# Reading a Nanobody Interface with a Clp Protease Subunit

Target, a bacterial ATP-dependent Clp protease proteolytic subunit: MKKRLILFTVCLLLFFGCDKTKMPYGVGVKNGVGSFVFKGTIASTYIPDALKYFSKNNIRQVVIEVHSPGGSLFEVWRIISLLESYDNEIKYQTRALGLAGSGGFMVFLAGDERLVSRHASFMWHNTKGYGIDEEANKMFDDRSNAYIASRTDMTIDQVREKIKNGEKDWYFGAKEAIALGIAHGYIE

Starting nanobody: QVQLVESGGGLVQAGGSLRLSCAASGSTSGIYRMGWYRQAPGKQRELVAAITSDDSIYYGDFVKGRFTISRGNAKNTVYLQMNSLSVEDTAVYYCAAQRRLGWSLIEEYWGQGTQVTVSS

This is the structural model for those sequences.
């Protein structure tokens, strides 16, 4: 009794301790497919734990919904870098159902497969007000516009034309997103 | 595998017209987008026109109404009607198709290219 009770107690403690797979904030798993959502301002706080959880639990397909007007450019680059650090073991499908704007658009483009609702909207623009130094702002915008071009069928010059060299915000819908290689198809 | 066969390139005088054709063959199910790209010497390849499986169409800004992309009845052939050609349109024109097989499987196929030369 005492020995079996101790073993059962240790097994329960080891089960909780061994299972250190407590699901992180905002993470879901269904039929072996992981998921999480960027809603509102883009933040990277929970991404390392989510990716570690998926890796440790042998989740190789992850759906990322982006519903965001954007956020800090540096938070966005951190998210992209973290996602890329698992490229050899995790495939990402990003989805836009409402708005993927600014930094949210950049995160959407990180998906290996990119799907859109017929009602989805996108927005792109140069960074606003970050860095007082004109040279630094140009460097950040050049990197971001190059990233957009590298993930789509647009040249960097075509991306700049859409935003009138930083003079305008570019809003567009699902049909244009697919035609430009921004998205690969509709969510069915 | 998808194979793309282009035709219709050649030499034309400025102001003239050409019609490019691209036929896709092989495993064509899942093609969601076909398009025409061009590359002039020393320049980046740029999107000329694209048509999606739901018949959404895009043209590069430089097209300015002069070109028309269309799909054949069999949906595996796309055409580019090029009117009012100018010397700046001289390039190798490539057909491309993008195929989605399902979850995270995106494939891209390219034709060999067809030369379009516009003489003044």
């Amino acid at each position: 009794m005492k020995k079996r009770l101790i073993l059962f107690t240790v097994c329960l403690l080891l089960f909780f301790g061994c299972d250190k797979t407590k699901m992180p904030y905002g993470v879901g798993v269904k039929n072996g497919v992981g998921s999480f959502v960027f809603k509102g301002t883009i933040a990277s706080t929970y991404i390392p734990d989510a990716l570690k959880y998926f890796s440790k639990n042998n989740i190789r397909q992850v759906v990322i919904e982006v519903h965001s007007p954007g956020g800090s450019l540096f938070e966005v680059w951190r998210i992209i870098s973290l996602l890329e650090s698992y490229d050899n073991e995790i495939k990402y499908q990003t989805r836009a159902l409402g708005l993927a704007g600014s930094g949210g658009f950049m995160v959407f483009l990180a998906g290996d497969e990119r799907l859109v609702s017929r009602h989805a909207s996108f927005m792109w623009h140069n960074t606003k007000g970050y860095g007082i130094d004109e040279e630094a702002n140009k460097m950040f915008d050049d990197r971001s516009n190059a990233y957009i071009a590298s993930r789509t069928d647009m040249t960097i010059d075509q991306v700049r034309e859409k935003i009138k060299n930083g003079e305008k915000d570019w809003y567009f819908g699902a049909k244009e997103a697919i035609a430009l290689g921004i998205a690969h198809g509709y969510i069915e | 595998q998808v194979q793309l066969v282009e035709s219709g390139g050649g030499l034309v005088q400025a102001g003239g017209s050409l019609r490019l054709s691209c036929a896709a063959s092989g495993s064509t199910s899942g093609i969601y987008r076909m398009g025409w790209y061009r590359q002039a010497p020393g320049k980046q390849r740029e999107l000329v026109a694209a048509i999606t499986s739901d018949d959404s169409i895009y043209y590069g800004d430089f097209v300015k109404g002069r070109f028309t992309i269309s799909r054949g009845n069999a949906k595996n052939t796309v055409y580019l009607q090029m009117n009012s050609l100018s010397v700046e349109d001289t390039a190798v024109y490539y057909c491309a198709a993008q195929r989605r097989l399902g979850w995270s499987l995106i494939e891209e196929y390219w034709g060999q290219g067809t030369q379009v030369t516009v003489s003044s």

The binder's CDR1 and CDR2 loops meet a target helix around Ile178 and Ala179, while CDR3 reaches strands bearing Gln61, Lys91 and Glu113. Target loops contribute Asp153, His184 and Tyr186. Numbering is sequential along each chain, not by an antibody scheme.

Every structure and outcome here reflects a prediction model's reading of the interface rather than an experiment. Each design edits the incumbent, the best binder so far, and is compared with it. Edits carry forward only when they improve on it.

## The CDR3 tip and the CDR2 edge

Problem: Binder Gly102 grazes target Glu113, while Ser104 rests on target Lys91 and hydrogen-bonds to Glu113 through its backbone. What does p.Gly102Ser/p.Ser104Tyr do?

Solution: The modelled interface deteriorates, and no reliable pose emerges. The loop may need glycine's flexibility, but the two effects cannot be separated.

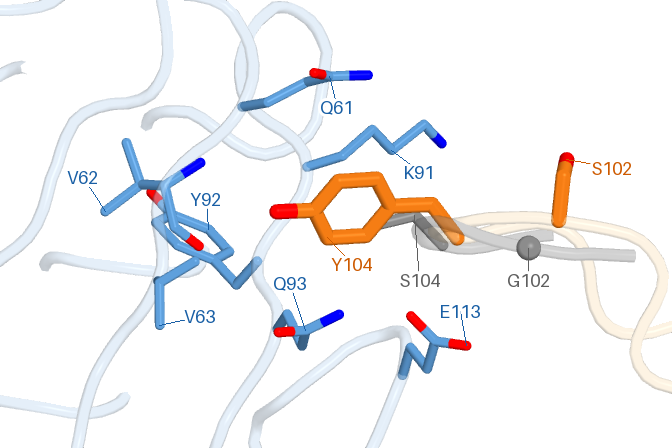
The p.Gly102Ser/p.Ser104Tyr edits (old side chains gray, new orange) appear near target Gln61, Lys91 and Glu113 (blue). Each close-up shows one of several predicted models, with close polar atoms joined by dashes; only those that persist from model to model count as bonds in the text.

Problem: Binder Asp54 hydrogen-bonds to target Tyr186. How does p.Asp54Ile fare?

Solution: It is computed to be strongly unfavorable, leaving the binder's placement uncertain. Isoleucine's side chain cannot accept that hydrogen bond, a likely cause.

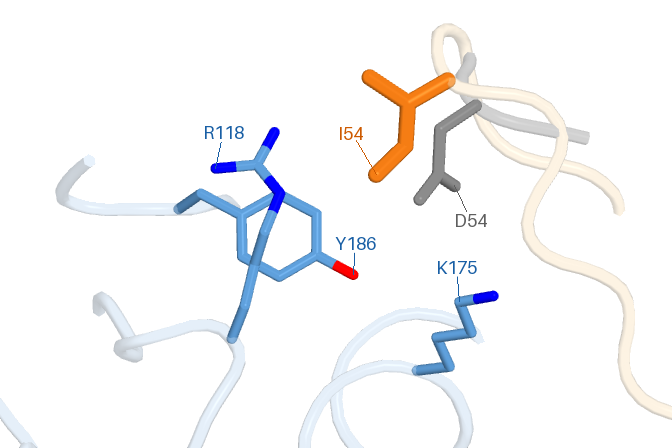
The p.Asp54Ile edit with target Arg118, Lys175 and Tyr186.

Problem: Binder Ile106 lies against target His184. What follows from p.Ile106Ser?

Solution: The edit is computed to be unfavorable. No pose is dependable, perhaps because small, polar serine cannot cover the histidine ring.

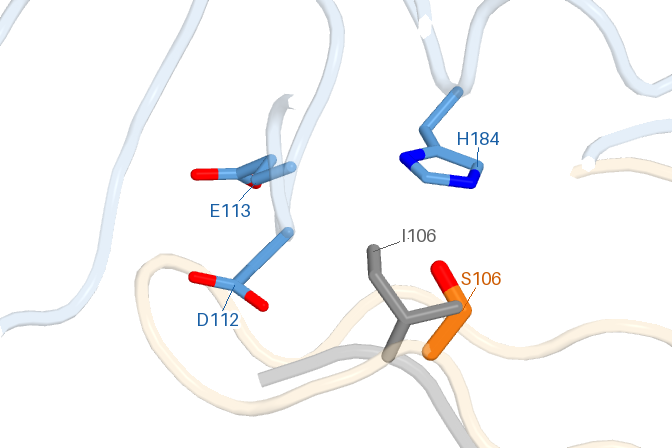
The p.Ile106Ser edit beside target Glu113 and His184.

Problem: What happens with p.Ser104Gly, at the serine touching target Lys91 and Glu113?

Solution: The modelled interface holds about level, so the incumbent stays. Gly104 only brushes target Asp112 and Glu113. Binder Trp103 may compensate, gaining contact with target Val33 and a backbone hydrogen bond to Glu113.

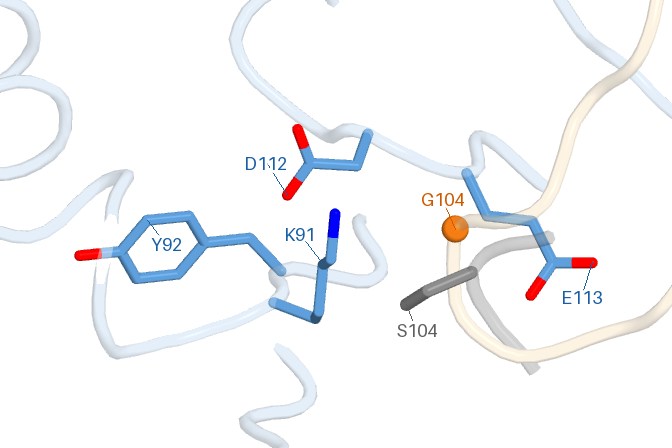
The p.Ser104Gly edit with target Lys91, Asp112 and Glu113.

## Side-chain packing in CDR2 and CDR3

Problem: Binder Ile57 has no steady partner, whereas Ile106 meets target His184. How does p.Ile57Thr/p.Ile106Tyr compare?

Solution: The modelled interface deteriorates sharply, without a trustworthy pose. Tyrosine may crowd His184, or threonine may unsettle CDR2.

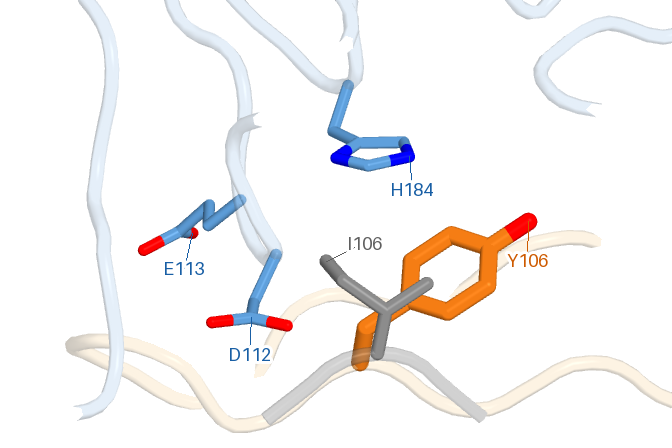
The p.Ile106Tyr edit near target Glu113 and His184.

Problem: Binder Trp103 spans target Gln61, Val62, Val63, Lys91 and Gln93, and binder Glu108 sits near the target's similarly charged Asp153. What does p.Trp103Leu/p.Glu108Tyr bring?

Solution: This design is computed to be unfavorable, and its pose is unresolved. Losing the broad indole ring may outweigh any relief of repulsion, though neither edit is tested alone.

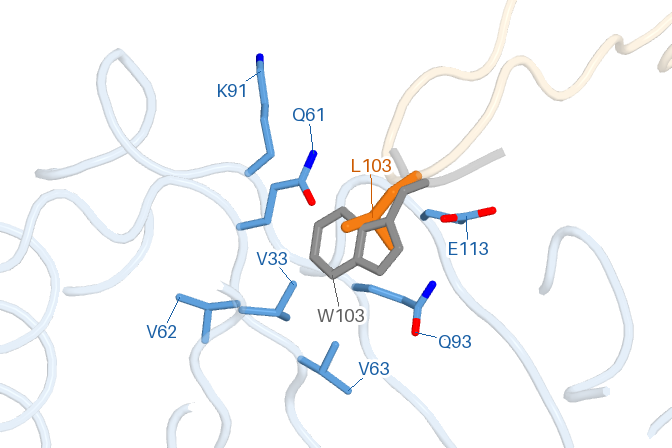
The p.Trp103Leu edit with target Gln61, Val63, Lys91 and Gln93.

Problem: Binder Tyr58 leans on target Leu180. What is the effect of p.Tyr58Arg?

Solution: The modelled interface deteriorates greatly, with no convincing placement. A positive charge probably suits neither the nonpolar leucine nor nearby target Lys162.

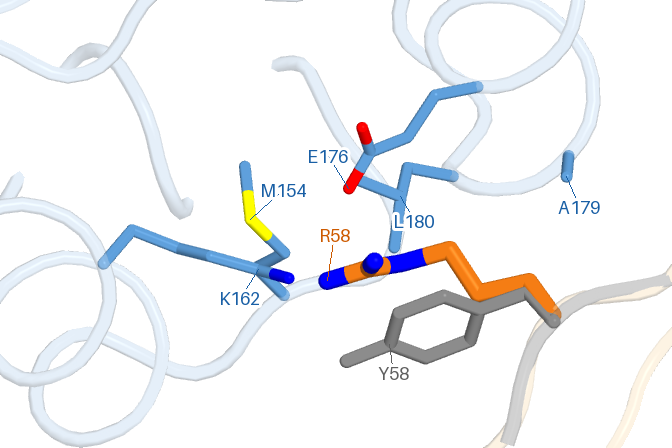
The p.Tyr58Arg edit, overlaid on the incumbent's pose, with target Lys162 and Leu180.

Problem: Binder Gly102 skims target Glu113, and Ser104 contacts both it and target Lys91. How does p.Gly102Ile/p.Ser104Ile turn out?

Solution: The pair is computed to be highly unfavorable and yields no reliable pose. Branched residues may restrict the loop's turn. Both designs replacing Gly102 lose ground, but both also alter position 104.

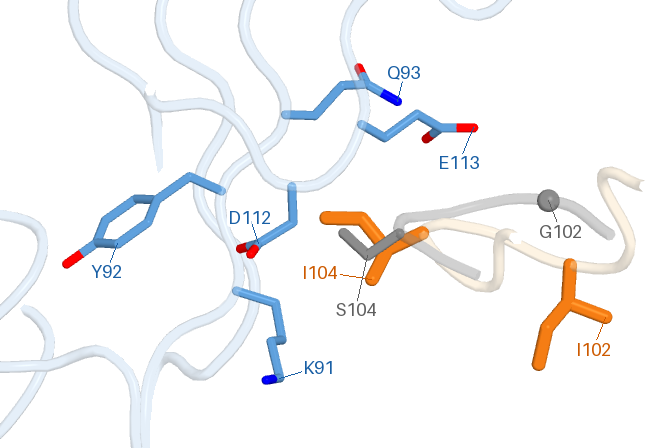
The p.Gly102Ile/p.Ser104Ile edits beside target Lys91 and Glu113.

## Target Asp153 and the neighboring helix

Problem: Binder Gln98, in CDR3, makes no consistent target contact. What does p.Gln98His do?

Solution: The modelled interface improves, and this design becomes the incumbent. His98 only just reaches target Asp153, too little contact to explain the gain.

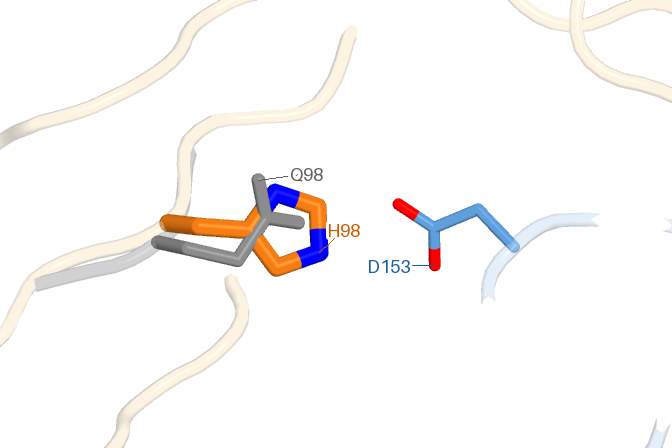
The p.Gln98His edit with target Asp153.

Problem: In this incumbent, binder Arg33 forms a salt bridge with target Asp153, touches Ala179 and hydrogen-bonds to its backbone. Binder Tyr58 hydrogen-bonds to target Lys162 and lies against it, Glu176, Ala179 and Leu180. What follows from p.Arg33Lys/p.Tyr58Val?

Solution: The pair is computed to be strongly favorable and joins His98 in the incumbent. Lys33 keeps arginine's contacts and adds a hydrogen bond to the backbone of target Ile178. Val58 loses Lys162 but retains the other three partners. Smaller side chains may fit the helix more closely, though neither edit can be credited alone.

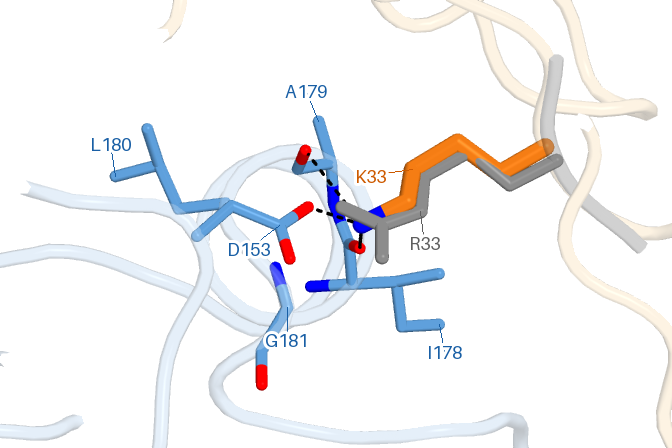
The p.Arg33Lys edit with target Asp153, Ile178 and Ala179.

## Around target His184 and Ile178

Problem: Binder Arg100 contacts target Glu113, Leu115 and His184, with a salt bridge to the first and a hydrogen bond to the backbone of the last. How does p.Arg100Tyr fare?

Solution: The modelled interface deteriorates severely, and the pose becomes uncertain. Neutral tyrosine cannot form the salt bridge, which probably matters here.

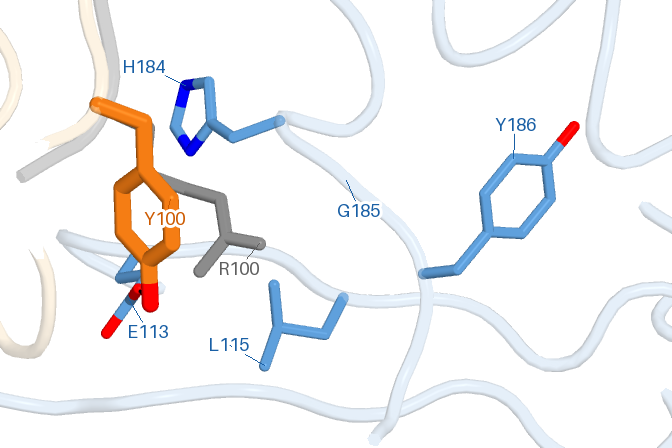
The p.Arg100Tyr edit among target Glu113, Leu115 and His184.

Problem: Binder Tyr32 rests on target Ile178 and His184, while binder Asp54 bonds to target Tyr186. What happens with p.Tyr32Asn/p.Asp54Arg?

Solution: It is computed to be very unfavorable, with no dependable pose. Lost aromatic packing could contribute, as could a new positive charge near target Arg118 and Lys175.

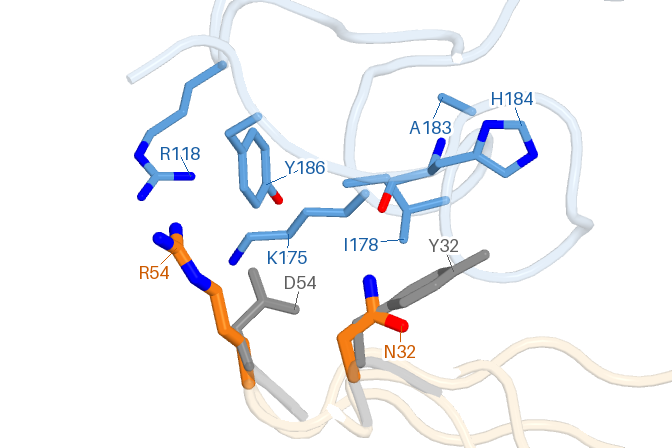
The p.Tyr32Asn/p.Asp54Arg edits, overlaid on the incumbent's pose, with target Arg118, Ile178 and Tyr186.

Problem: Binder Tyr32 touches target Ile178 and His184, and binder Thr52 touches Ile178 and Ala179. What does p.Tyr32Pro/p.Thr52Asp bring?

Solution: The modelled interface deteriorates steeply, and no clear placement results. Proline may distort CDR1, while aspartate may force a charge against nonpolar surface.

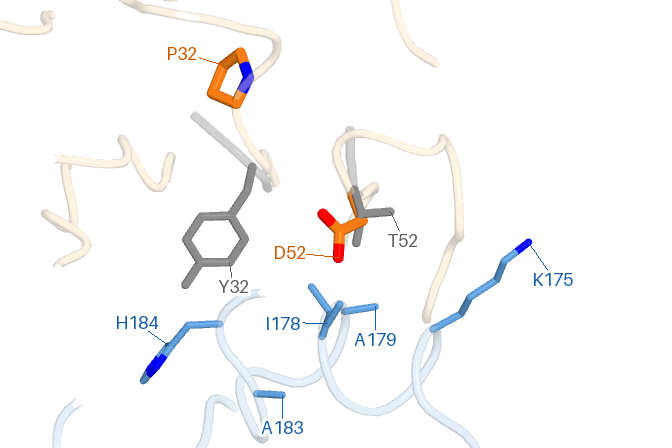
The p.Tyr32Pro/p.Thr52Asp edits, superimposed on the incumbent's pose, with target Ile178, Ala179 and His184.

Problem: The edit p.Tyr32Phe removes the hydroxyl from the ring contacting target Ile178 and His184. What is the result?

Solution: It is computed to be unfavorable. Phe32 keeps both partners, so the contacts do not explain the loss.

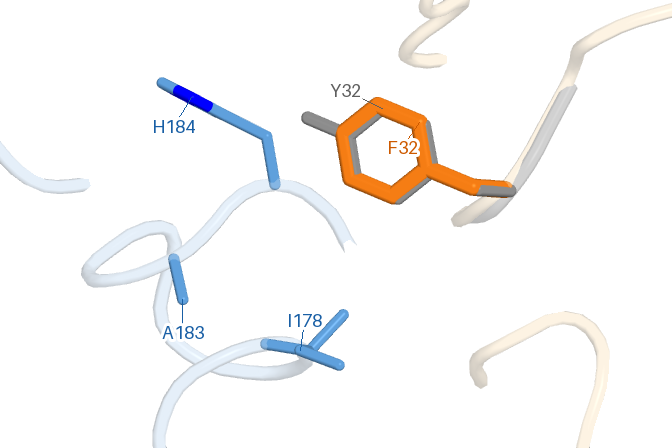
The p.Tyr32Phe edit beside target Ile178 and His184.

Problem: Binder Thr52 sits against target Ile178 and Ala179. How does p.Thr52Trp compare?

Solution: This design is computed to be strongly unfavorable and lacks a trustworthy pose. Tryptophan is probably too bulky this close to the helix.

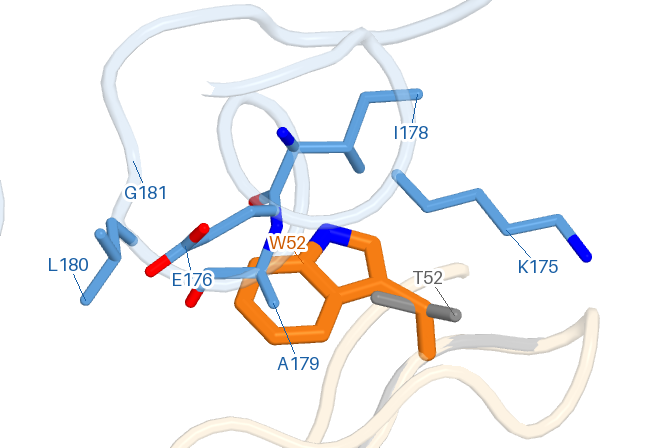
The p.Thr52Trp edit, overlaid on the incumbent's pose, with target Ile178 and Ala179.

## The target's strands

Problem: Binder Ser104 now contacts only target Lys91. What does p.Ser104Phe do?

Solution: The modelled interface improves, and the edit is kept. Phe104 lies across target Gln61, Lys91, Tyr92, Gln93 and Glu113, with a backbone hydrogen bond to Glu113. Binder Trp103 trades target Val62 for Val33, and binder Arg100 loses its packing against Glu113 but keeps the salt bridge. The ring probably covers strand surface that serine cannot reach.

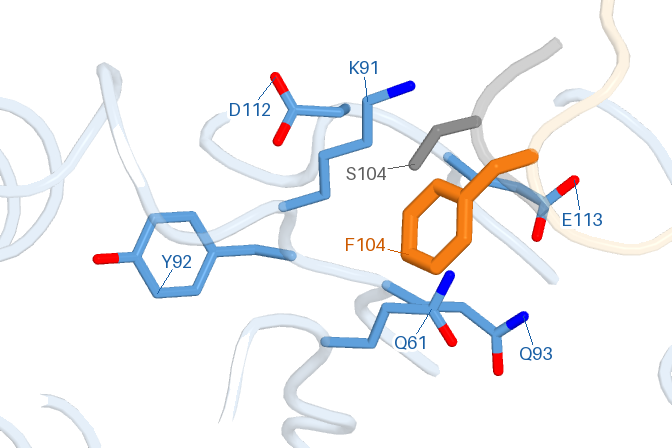
The p.Ser104Phe edit with target Gln61, Lys91, Tyr92, Gln93 and Glu113.

## The whole interface

The best design carries p.Arg33Lys/p.Tyr58Val/p.Gln98His/p.Ser104Phe. Its modelled interface improves greatly on the start and is predicted with confidence.

Final sequence: QVQLVESGGGLVQAGGSLRLSCAASGSTSGIYKMGWYRQAPGKQRELVAAITSDDSIVYGDFVKGRFTISRGNAKNTVYLQMNSLSVEDTAVYYCAAHRRLGWFLIEEYWGQGTQVTVSS

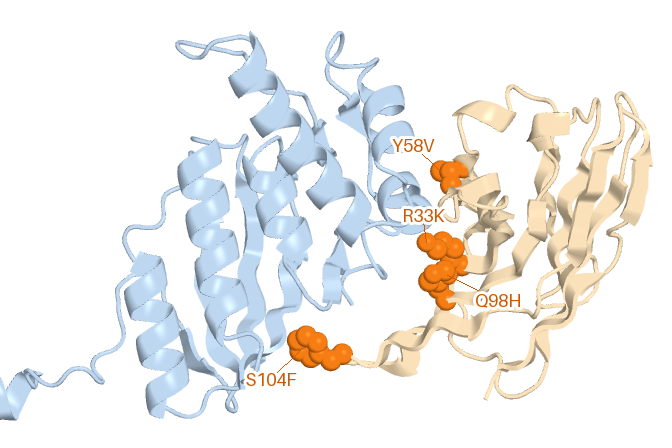
The final complex shows the target in pale blue, the binder in pale orange and side chains differing from the start as orange spheres.

Along the target helix, the predictions favor compact, uncharged binder residues, Thr52 and Val58, together with Lys33, which links target Asp153 to the helix backbone. Lys33 and Val58 are supported only as a pair. Over the strands, they favor aromatic rings at binder positions 103 and 104.

Around target His184, the preferred binder residues are Tyr32 with its hydroxyl, aliphatic Ile106 and positive Arg100, which pairs with target Glu113. Binder Asp54 supplies a hydrogen bond to target Tyr186, and binder His98 is favored for unclear reasons.

The predictions argue against bulk at binder position 52, a nonpolar residue at 54, positive charge at 58 and loss of the charge at 100. Replacing Gly102 or shrinking Trp103 also looks risky, although that evidence comes only from paired edits.